The target was a DUF3467 domain-containing protein from Bacteroidales. Its binding site combined a stretch of β-strand, offering both side chains and backbone hydrogen-bonding groups, with neighboring loops rich in proline and other nonpolar residues.

Target sequence: MTQLTGKAPELDLELDSEIADGIYSNLAIISHSASEFVVDFATILPGLAKPKIRSRIVLTPEHAKRLMLSLQDNIARYEASNGLIGLTPTAAEESTMPLGFCNKGEA

The starting design was an 82-residue, three-helix minibinder: SAEERRREQRAASAIIQIRSLFEQVREGARGGISEEQREYAEAYASVLRDLREQVEPFPPRARRALKRAINELIAEIERFLQ

Computed backbone of the complex, before any changes:
């Protein structure tokens, strides 16, 4: 990676080897008070006795909102390149029009 | 209290997230349920049953609302598993 010349305001991050592999999570349990948001990243998998919290992140309300907006922007970029992320069956997927009228040529 | 409010928020957040997980499994099973999909759906229902017990001591308004949401989602999962 080419190093920036001069006093560039680049964020310089170090990633410790202990956390470099990351943590699989499929469940984010969120709660808040007036002063903080708490996000517990947990995992549900078949064969495990119960869900386990893998990481707890505490954020100020402002930082939680900034995180939400940043994630939203990143998802929009992902969808522009890869297509929409399907979260649930949509009305389009459960069309009420008879299949014969919407024939197989529809793409 | 603040502690009660946090427990209620956490329960609500868990239900919303588990619904999203189940919806992904259901969408992926449009052509038929795989064994893996069945196992995940069963795990989600199991966690919801535990959560239903955990909300039992909550204040009546919160308990009623959360149990309704939990029961509805369990019923959807059980129907899917039939």
């Amino acid at each position: 990676m080419t190093q920036l010349t001069g006093k560039a305001p680049e964020l310089d991050l170090e990633l410790d080897s202990e956390i470099a592999d990351g943590i699989y999570s499929n469940l984010a349990i969120i709660s808040h008070s007036a002063s903080e948001f708490v996000v517990d990243f947990a995992t549900i998998l078949p064969g495990l006795a119960k869900p386990k919290i893998r990481s707890r992140i505490v954020l100020t309300p402002e930082h939680a909102k900034r995180l939400m907006l940043s994630l939203q922007d990143n998802i929009a970029r992902y969808e522009a390149s890869n297509g929409l992320i399907g979260l649930t069956p949509t009305a389009a997927e459960e069309s009420t029009m008879p299949l014969g009228f919407c024939n197989k040529g529809e793409a | 209290s603040a502690e009660e409010r946090r427990r209620e928020q956490r329960a609500a957040s868990a239900i919303i997230q588990i619904r999203s997980l189940f919806e992904q499994v259901r969408e992926g099973a449009r052509g038929g349920i795989s064994e893996e999909q069945r196992e995940y759906a069963e795990a989600y229902a199991s966690v919801l049953r535990d959560l239903r017990e955990q909300v039992e001591p909550f204040p009546p308004r919160a308990r009623r609302a959360l149990k309704r949401a939990i029961n509805e989602l369990i019923a959807e999962i059980e129907r899917f598993l039939q």

Every structure and outcome here came from a model that predicts structures, and binding was never measured. Each variant was built on the running best and compared with it. Residues belong to the binder unless labeled as the target's.

## Variant 1: Positions 14 and 47

Ala14→Val + Val47→Phe was predicted to be tolerated, with no clear gain. In helix 1, Val14 lay against target Leu27, where alanine had touched target Ile29. In helix 2, Phe47 met the same partners as valine, target Ile44 and Pro51. The binder shifted, and Gln9 lost its hold on target Ser31 and His32. The starting design remained the running best.

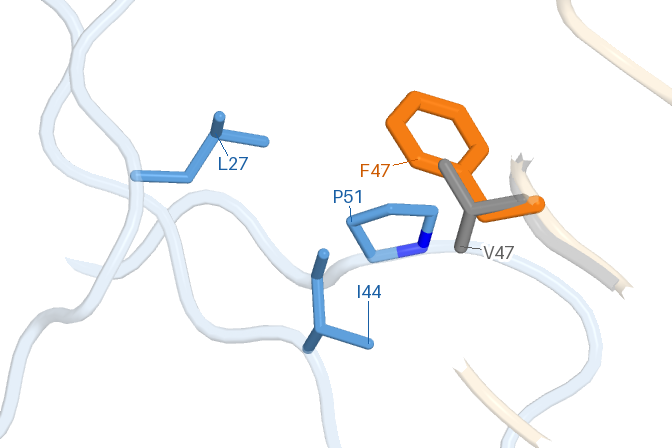
Val47→Phe near target Leu27, Ile44 and Pro51, with the old binder overlaid on the new pose (old side chain gray, new orange, target residues blue). Dashes in these pictures mark polar contacts in a single prediction; the description keeps to bonds found in a majority of the models.

## Variant 2: Positions 13, 30 and 44

Ser13→Trp + Arg30→His + Tyr44→Val was less likely to bind, by the model, which could not place it reliably. Ser13 had hydrogen-bonded to the backbone of target Ala28 and Ile30, Tyr44 had rested on target Ile44, and the loop residue Arg30 had no regular partner. Tryptophan may have been too large to sit so near the strand, although its effect was not isolated.

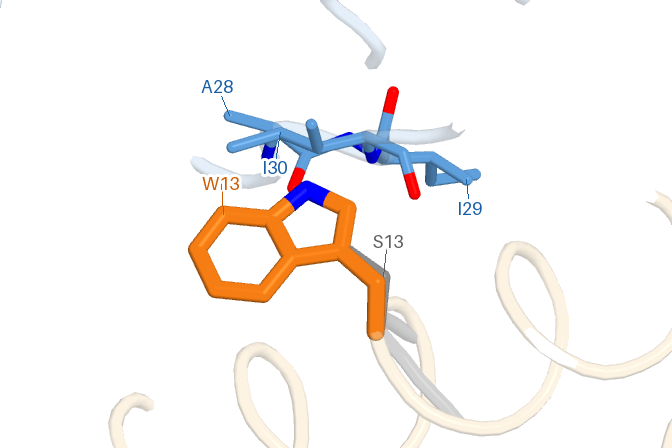
Ser13→Trp near target Ala28, Ile29 and Ile30, with the variant overlaid on the earlier pose.

## Variant 3: Positions 17 and 40

Gln17→Gly + Tyr40→Trp was predicted to bind more tightly and became the running best. Gln17 had leaned on target Leu27 and Ala28, whereas glycine only grazed the leucine. In helix 2, Tyr40 had covered target Leu45 and Pro46, and Trp40 now covered target Ile44 and Pro46. The binder moved, and Glu39 left that proline. Less bulk against the strand, a broader ring against the nonpolar loop, or both may have improved the fit.

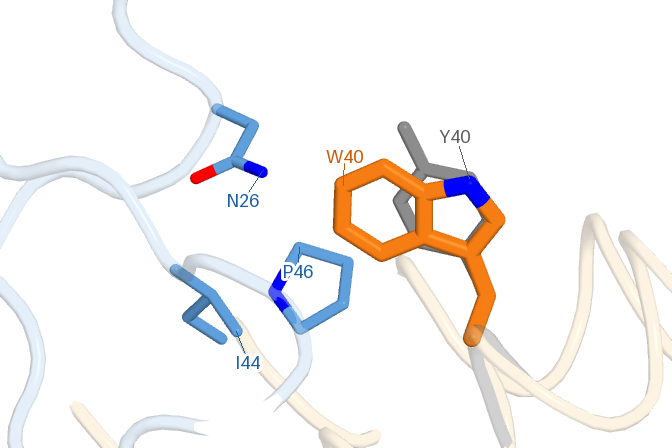
Tyr40→Trp near target Asn26, Ile44 and Pro46, with the old binder overlaid on the new pose.

## Variant 4: Positions 6 and 50

Arg6→Met + Asp50→Tyr was computed to be favorable, and both substitutions were carried forward. Two salt bridges disappeared, from Arg6 to target Glu36 and from Asp50 to target Lys50. Instead, Met6 lay against target His32, and Tyr50 spread across target Ala49, Lys50 and Pro51. As the binder resettled, Ile18 reached target Leu27 and Ala43 reached target Pro46. Exposed salt bridges compete with water, so nonpolar packing may have been worth more here.

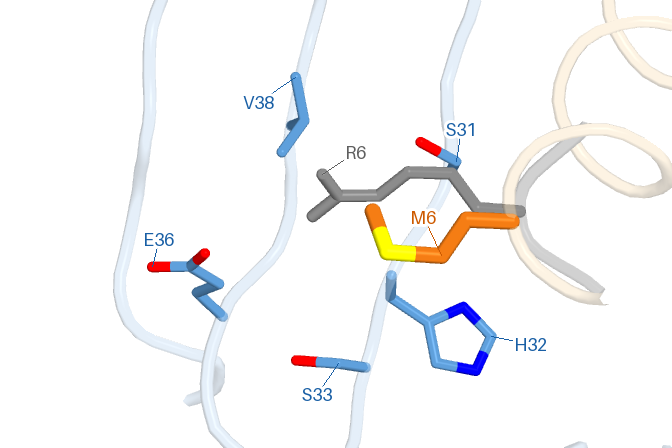
Arg6→Met near target Ser31, His32, Ser33 and Glu36.

## Variant 5: Positions 9, 14 and 23

Gln9→Asp + Ala14→Trp + Glu23→Tyr was predicted to be severely damaging. Gln9 had touched target Ser31, His32 and Phe101 and hydrogen-bonded to the histidine's backbone and side chain. The shorter aspartate kept none of this. Trp14 reached beyond target Ile29 to target Leu27, Ala42 and Pro51, and Tyr23 hydrogen-bonded to target Glu94, but Ser13, Ile18 and Tyr50 each lost packing. The new contacts apparently could not make up for the old.

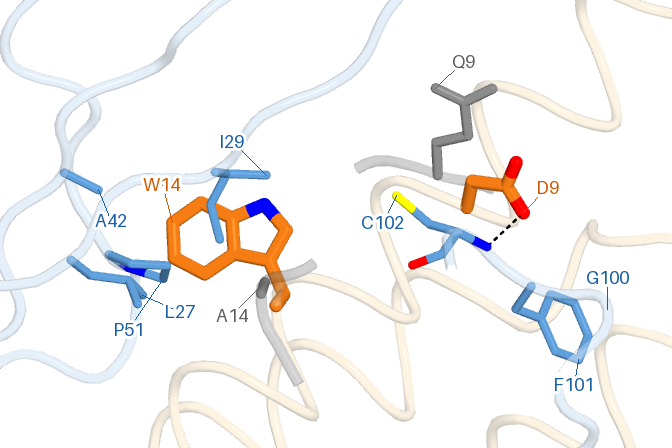
Ala14→Trp + Gln9→Asp with target Leu27, Ile29, Ala42, Pro51 and Phe101.

## Variant 6: Positions 9, 10 and 50

Gln9→Glu + Arg10→Tyr + Tyr50→Asn was predicted to bind far more weakly. Glu9 retained only a hydrogen bond to the side chain of target His32. Tyr10 stayed on target Ile29 and Ser31, but replaced the salt bridge to target Asp40 with a hydrogen bond. Asn50 merely brushed target Ala49, giving up the ring's broad cover of the loop. Losses on both helices probably added together.

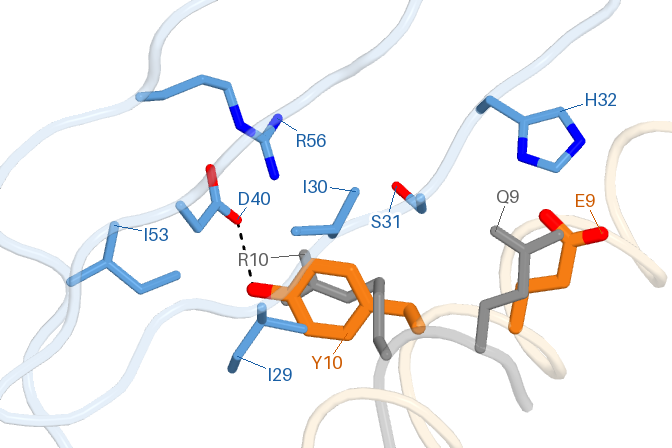
Arg10→Tyr + Gln9→Glu with target Ile29, Ser31, His32 and Asp40.

## Variant 7: Positions 5 and 10

Arg5→Tyr + Arg10→Lys was computed to be unfavorable. Position 5 had no lasting contact before or after. Lys10 still touched target Ile29 and Ser31 and remained near the positive charge of target Arg56, but no longer paired with target Asp40. This suggested that charge alone could not replace arginine's longer reach and flat guanidinium group.

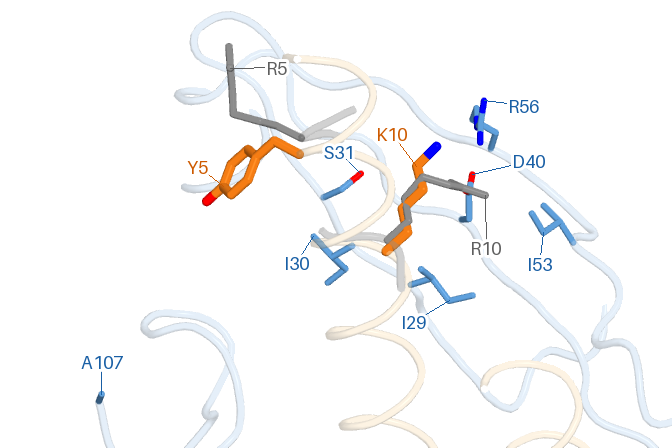
Arg10→Lys + Arg5→Tyr with target Ile29, Ser31, Asp40 and Arg56.

## Variant 8: Positions 9 and 47

With Gln9→Met + Val47→Ile, the design was predicted to bind more weakly. Methionine stayed against target Ser31 and His32 but, lacking an amide, lost glutamine's hydrogen bonds. It also left target Phe101. Ile47 kept target Ile44 and Pro51 and exchanged target Ala49 for its neighbor Lys50, while Ile18 slipped off target Leu27. The missing hydrogen bonds were a plausible cause, though isoleucine may have contributed.

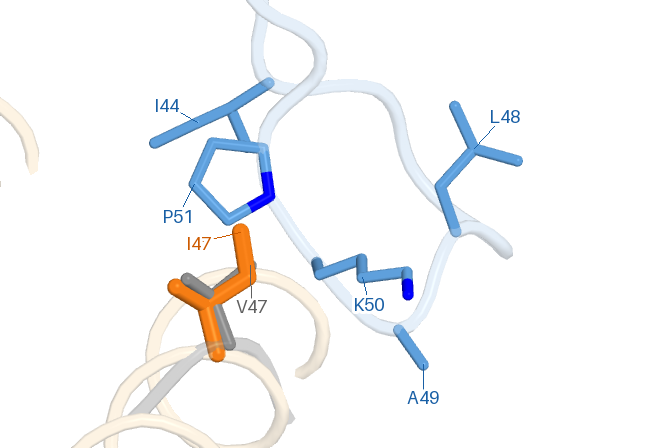
Val47→Ile near target Ile44, Ala49, Lys50 and Pro51.

## Variant 9: Positions 6, 7 and 40

Met6→Gln + Arg7→Ala + Trp40→Lys was far less likely to bind, by the model, and no dependable arrangement emerged. Met6 had touched target His32, Arg7 had no consistent partner, and Trp40 had covered target Ile44, Leu45 and Pro46. A flexible, charged lysine would be a poor match for that nonpolar patch, although the change at position 6 could also have mattered.

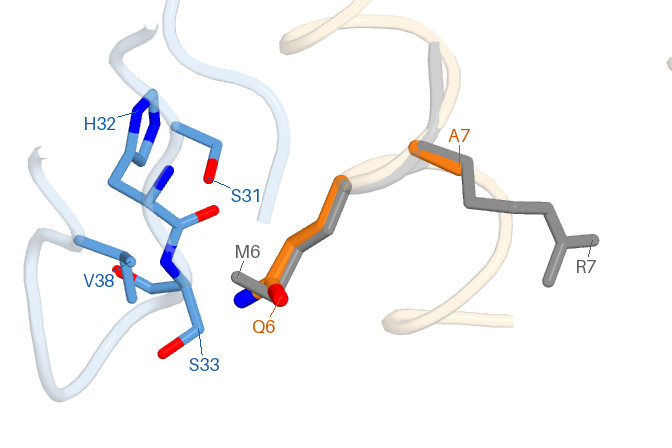
Met6→Gln + Arg7→Ala near target Ser31, His32 and Ser33, with the variant overlaid on the earlier pose.

## Variant 10: Positions 9 and 50

Gln9→Met + Tyr50→Asp was predicted to be damaging. Met9 again touched target Ser31 and His32 without hydrogen-bonding. Asp50 recovered its salt bridge to target Lys50 but surrendered the tyrosine's packing along the loop. Even with a regained hydrogen bond from Ser13 to the backbone of target Ala28, the charge pair seemed insufficient compensation.

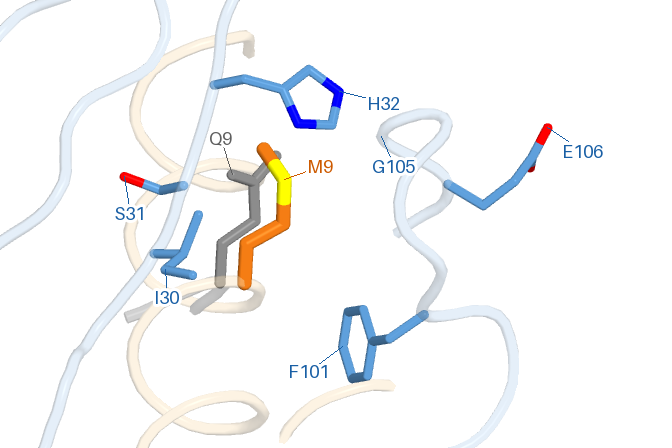
Gln9→Met near target Ser31, His32 and Phe101.

## Variant 11: Positions 44 and 65

Tyr44→Val + Ala65→Trp was computed to be unfavorable. Unlike tyrosine, Val44 did not reach target Ile44. In helix 3, where alanine had only skimmed target Pro98, Trp65 lay against target Met97 and Phe101 and hydrogen-bonded to the methionine's backbone. Tyr44 may have been worth more than these additions, or the tryptophan may have carried a cost of its own.

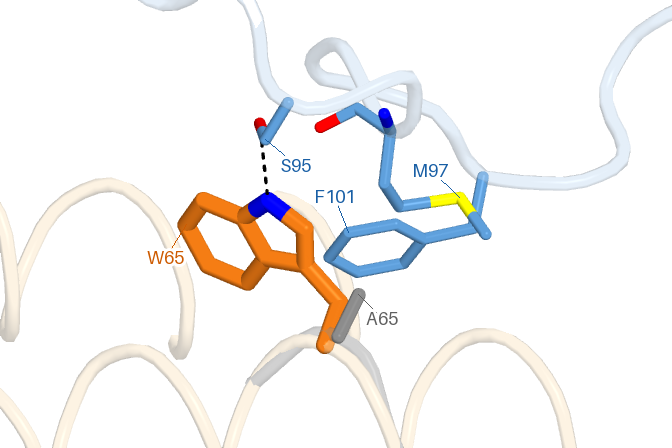
Ala65→Trp near target Ser95, Met97 and Phe101, with the old binder overlaid on the new pose.

## Variant 12: Positions 15 and 46

Ile15→Gln + Ser46→Gln was predicted to be tolerated, but offered no advantage and was not kept. Position 15 lost a marginal contact with target Pro98, and Gln46 touched target Ala49 just as serine had. Arg10 exchanged its salt bridge to target Asp40 for a hydrogen bond to target Ser31, suggesting that this bridge was replaceable.

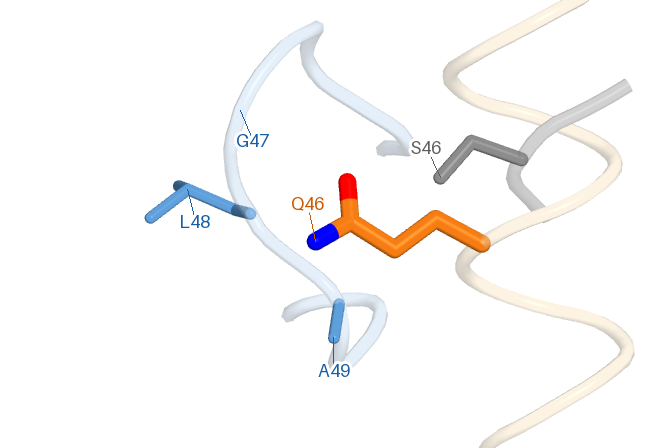
Ser46→Gln near target Gly47, Leu48 and Ala49.

## Variant 13: Positions 10 and 12

Arg10→His + Ala12→Ser was predicted to bind more weakly. The shorter His10 kept target Ile29 but lost target Ser31, and met target Asp40 through a hydrogen bond in place of a salt bridge. Ala12 had nestled against target Pro98 and Phe101, whereas the polar serine scarcely reached the proline. Either loss of packing could have explained the result.

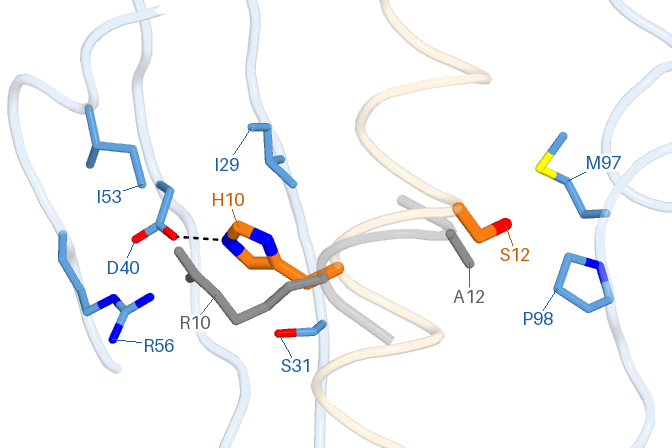
Arg10→His + Ala12→Ser with target Ile29, Ser31, Asp40 and Pro98.

## Variant 14: Positions 8 and 13

Glu8→Met + Ser13→Ile was predicted to be highly damaging, and the model found no convincing complex. Glu8 had been peripheral, just reaching target Leu99. Ser13 had sat against target Ile29 and Ile30, hydrogen-bonded to the latter's backbone. Isoleucine, like tryptophan earlier, added bulk and removed the hydroxyl, pointing to a need for a small polar residue here.

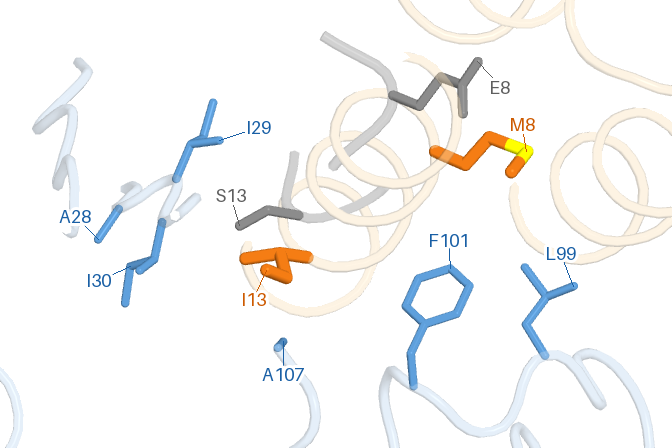
Ser13→Ile + Glu8→Met with target Ala28, Ile29, Ile30 and Leu99.

## Variant 15: Positions 9 and 16

With Gln9→Glu + Ile16→Glu, the design was predicted to bind much more weakly. Glu9 kept target Ser31 and a hydrogen bond to the backbone of target His32, but lost that residue's side chain and target Phe101. Ile16 had rested on target Met97, while Glu16 found no stable partner. Carboxylates are costly to remove from water, which may have disfavored both substitutions.

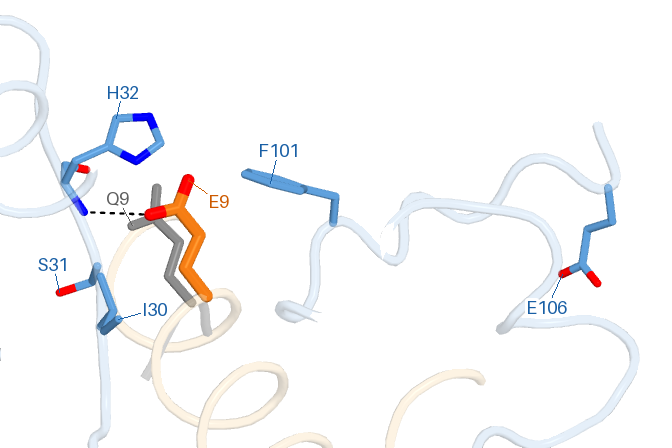
Gln9→Glu near target Ser31, His32 and Phe101.

## Variant 16: Positions 17 and 69

Gly17→Leu + Ala69→Leu left the design much less likely to bind, by the model, and its placement was uncertain. Gly17 had lightly touched target Leu27, and Ala69 in helix 3 had sat against target Pro98. Although both partners were nonpolar, there may have been no room for leucine at one or both positions.

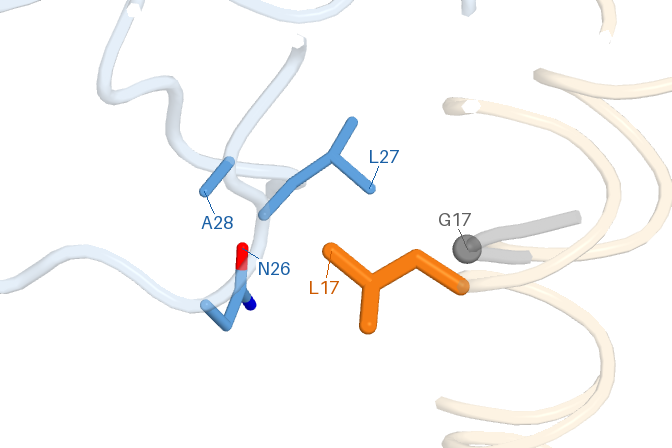
Gly17→Leu near target Asn26, Leu27 and Ala28.

## Variant 17: Positions 2, 20 and 47

Ala2→Glu + Ser20→Gly + Val47→Ala was predicted to be advantageous and became the running best. Glu2 reached target Ser33, which alanine had not, and Met6 joined it there. Position 20 had no steady partner in either form. Ala47 kept target Ile44 and Pro51 but released target Ala49, as did Tyr50, and Trp40 left target Ile44. The longer footprint of helix 1 may have helped, but the contacts did not fully explain the gain.

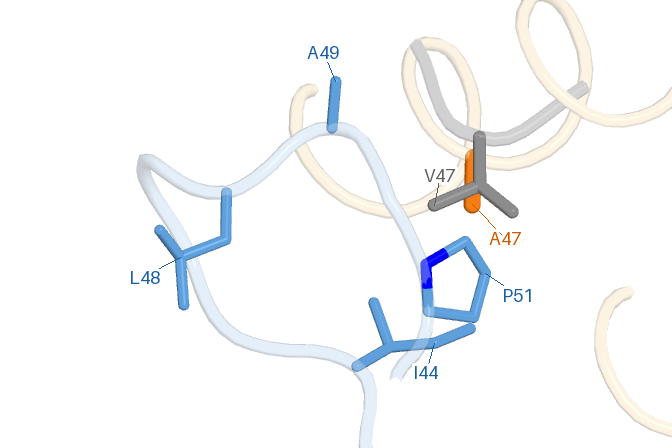
Val47→Ala near target Ile44, Ala49 and Pro51.

## What the predictions favored

Variant 17 was the best design overall and was predicted to bind far more tightly than the start. It carried Ala2→Glu + Arg6→Met + Gln17→Gly + Ser20→Gly + Tyr40→Trp + Val47→Ala + Asp50→Tyr, and its interface was modelled with confidence.

Final sequence: SEEERMREQRAASAIIGIRGLFEQVREGARGGISEEQREWAEAYASALRYLREQVEPFPPRARRALKRAINELIAEIERFLQ

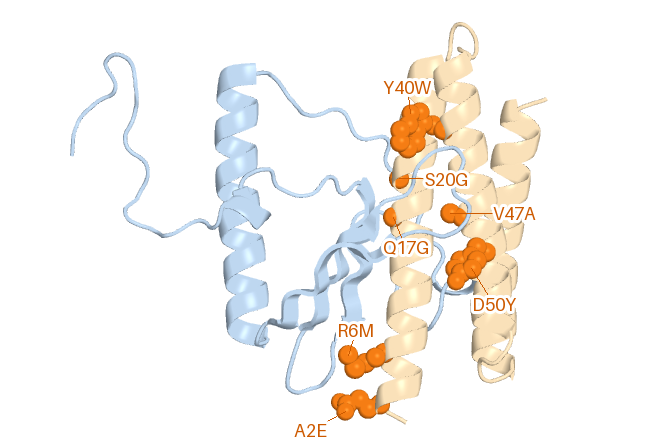
The final complex, with the target pale blue, the binder pale orange and side chains that differ from the start as orange spheres.

Because substitutions always came in groups, preferences at single positions remained inferences. Along the target's strand, the predictions favored a neutral amide at position 9 and a small hydroxyl at 13, hydrogen-bonded to the backbone of target His32 and Ile30, respectively. They favored arginine at 10, lying on target Ile29 and Ser31, although its salt bridge was absent from the final complex. Methionine suited position 6, and the nonpolar Ala12 and Ile16 suited target Met97, Pro98 and Phe101.

Against the target loop from Ile44 to Pro51, the predictions favored aromatic rings at binder positions 40, 44 and 50, with alanine sufficient at 47. They disfavored charge at 9, 16, 40 and 50, and large side chains at 13, 14, 17 and 69. Overall, they favored a binder with small residues where it approached the strand, hydrogen bonds to that strand's backbone, and broad aromatic surfaces over the neighboring loop.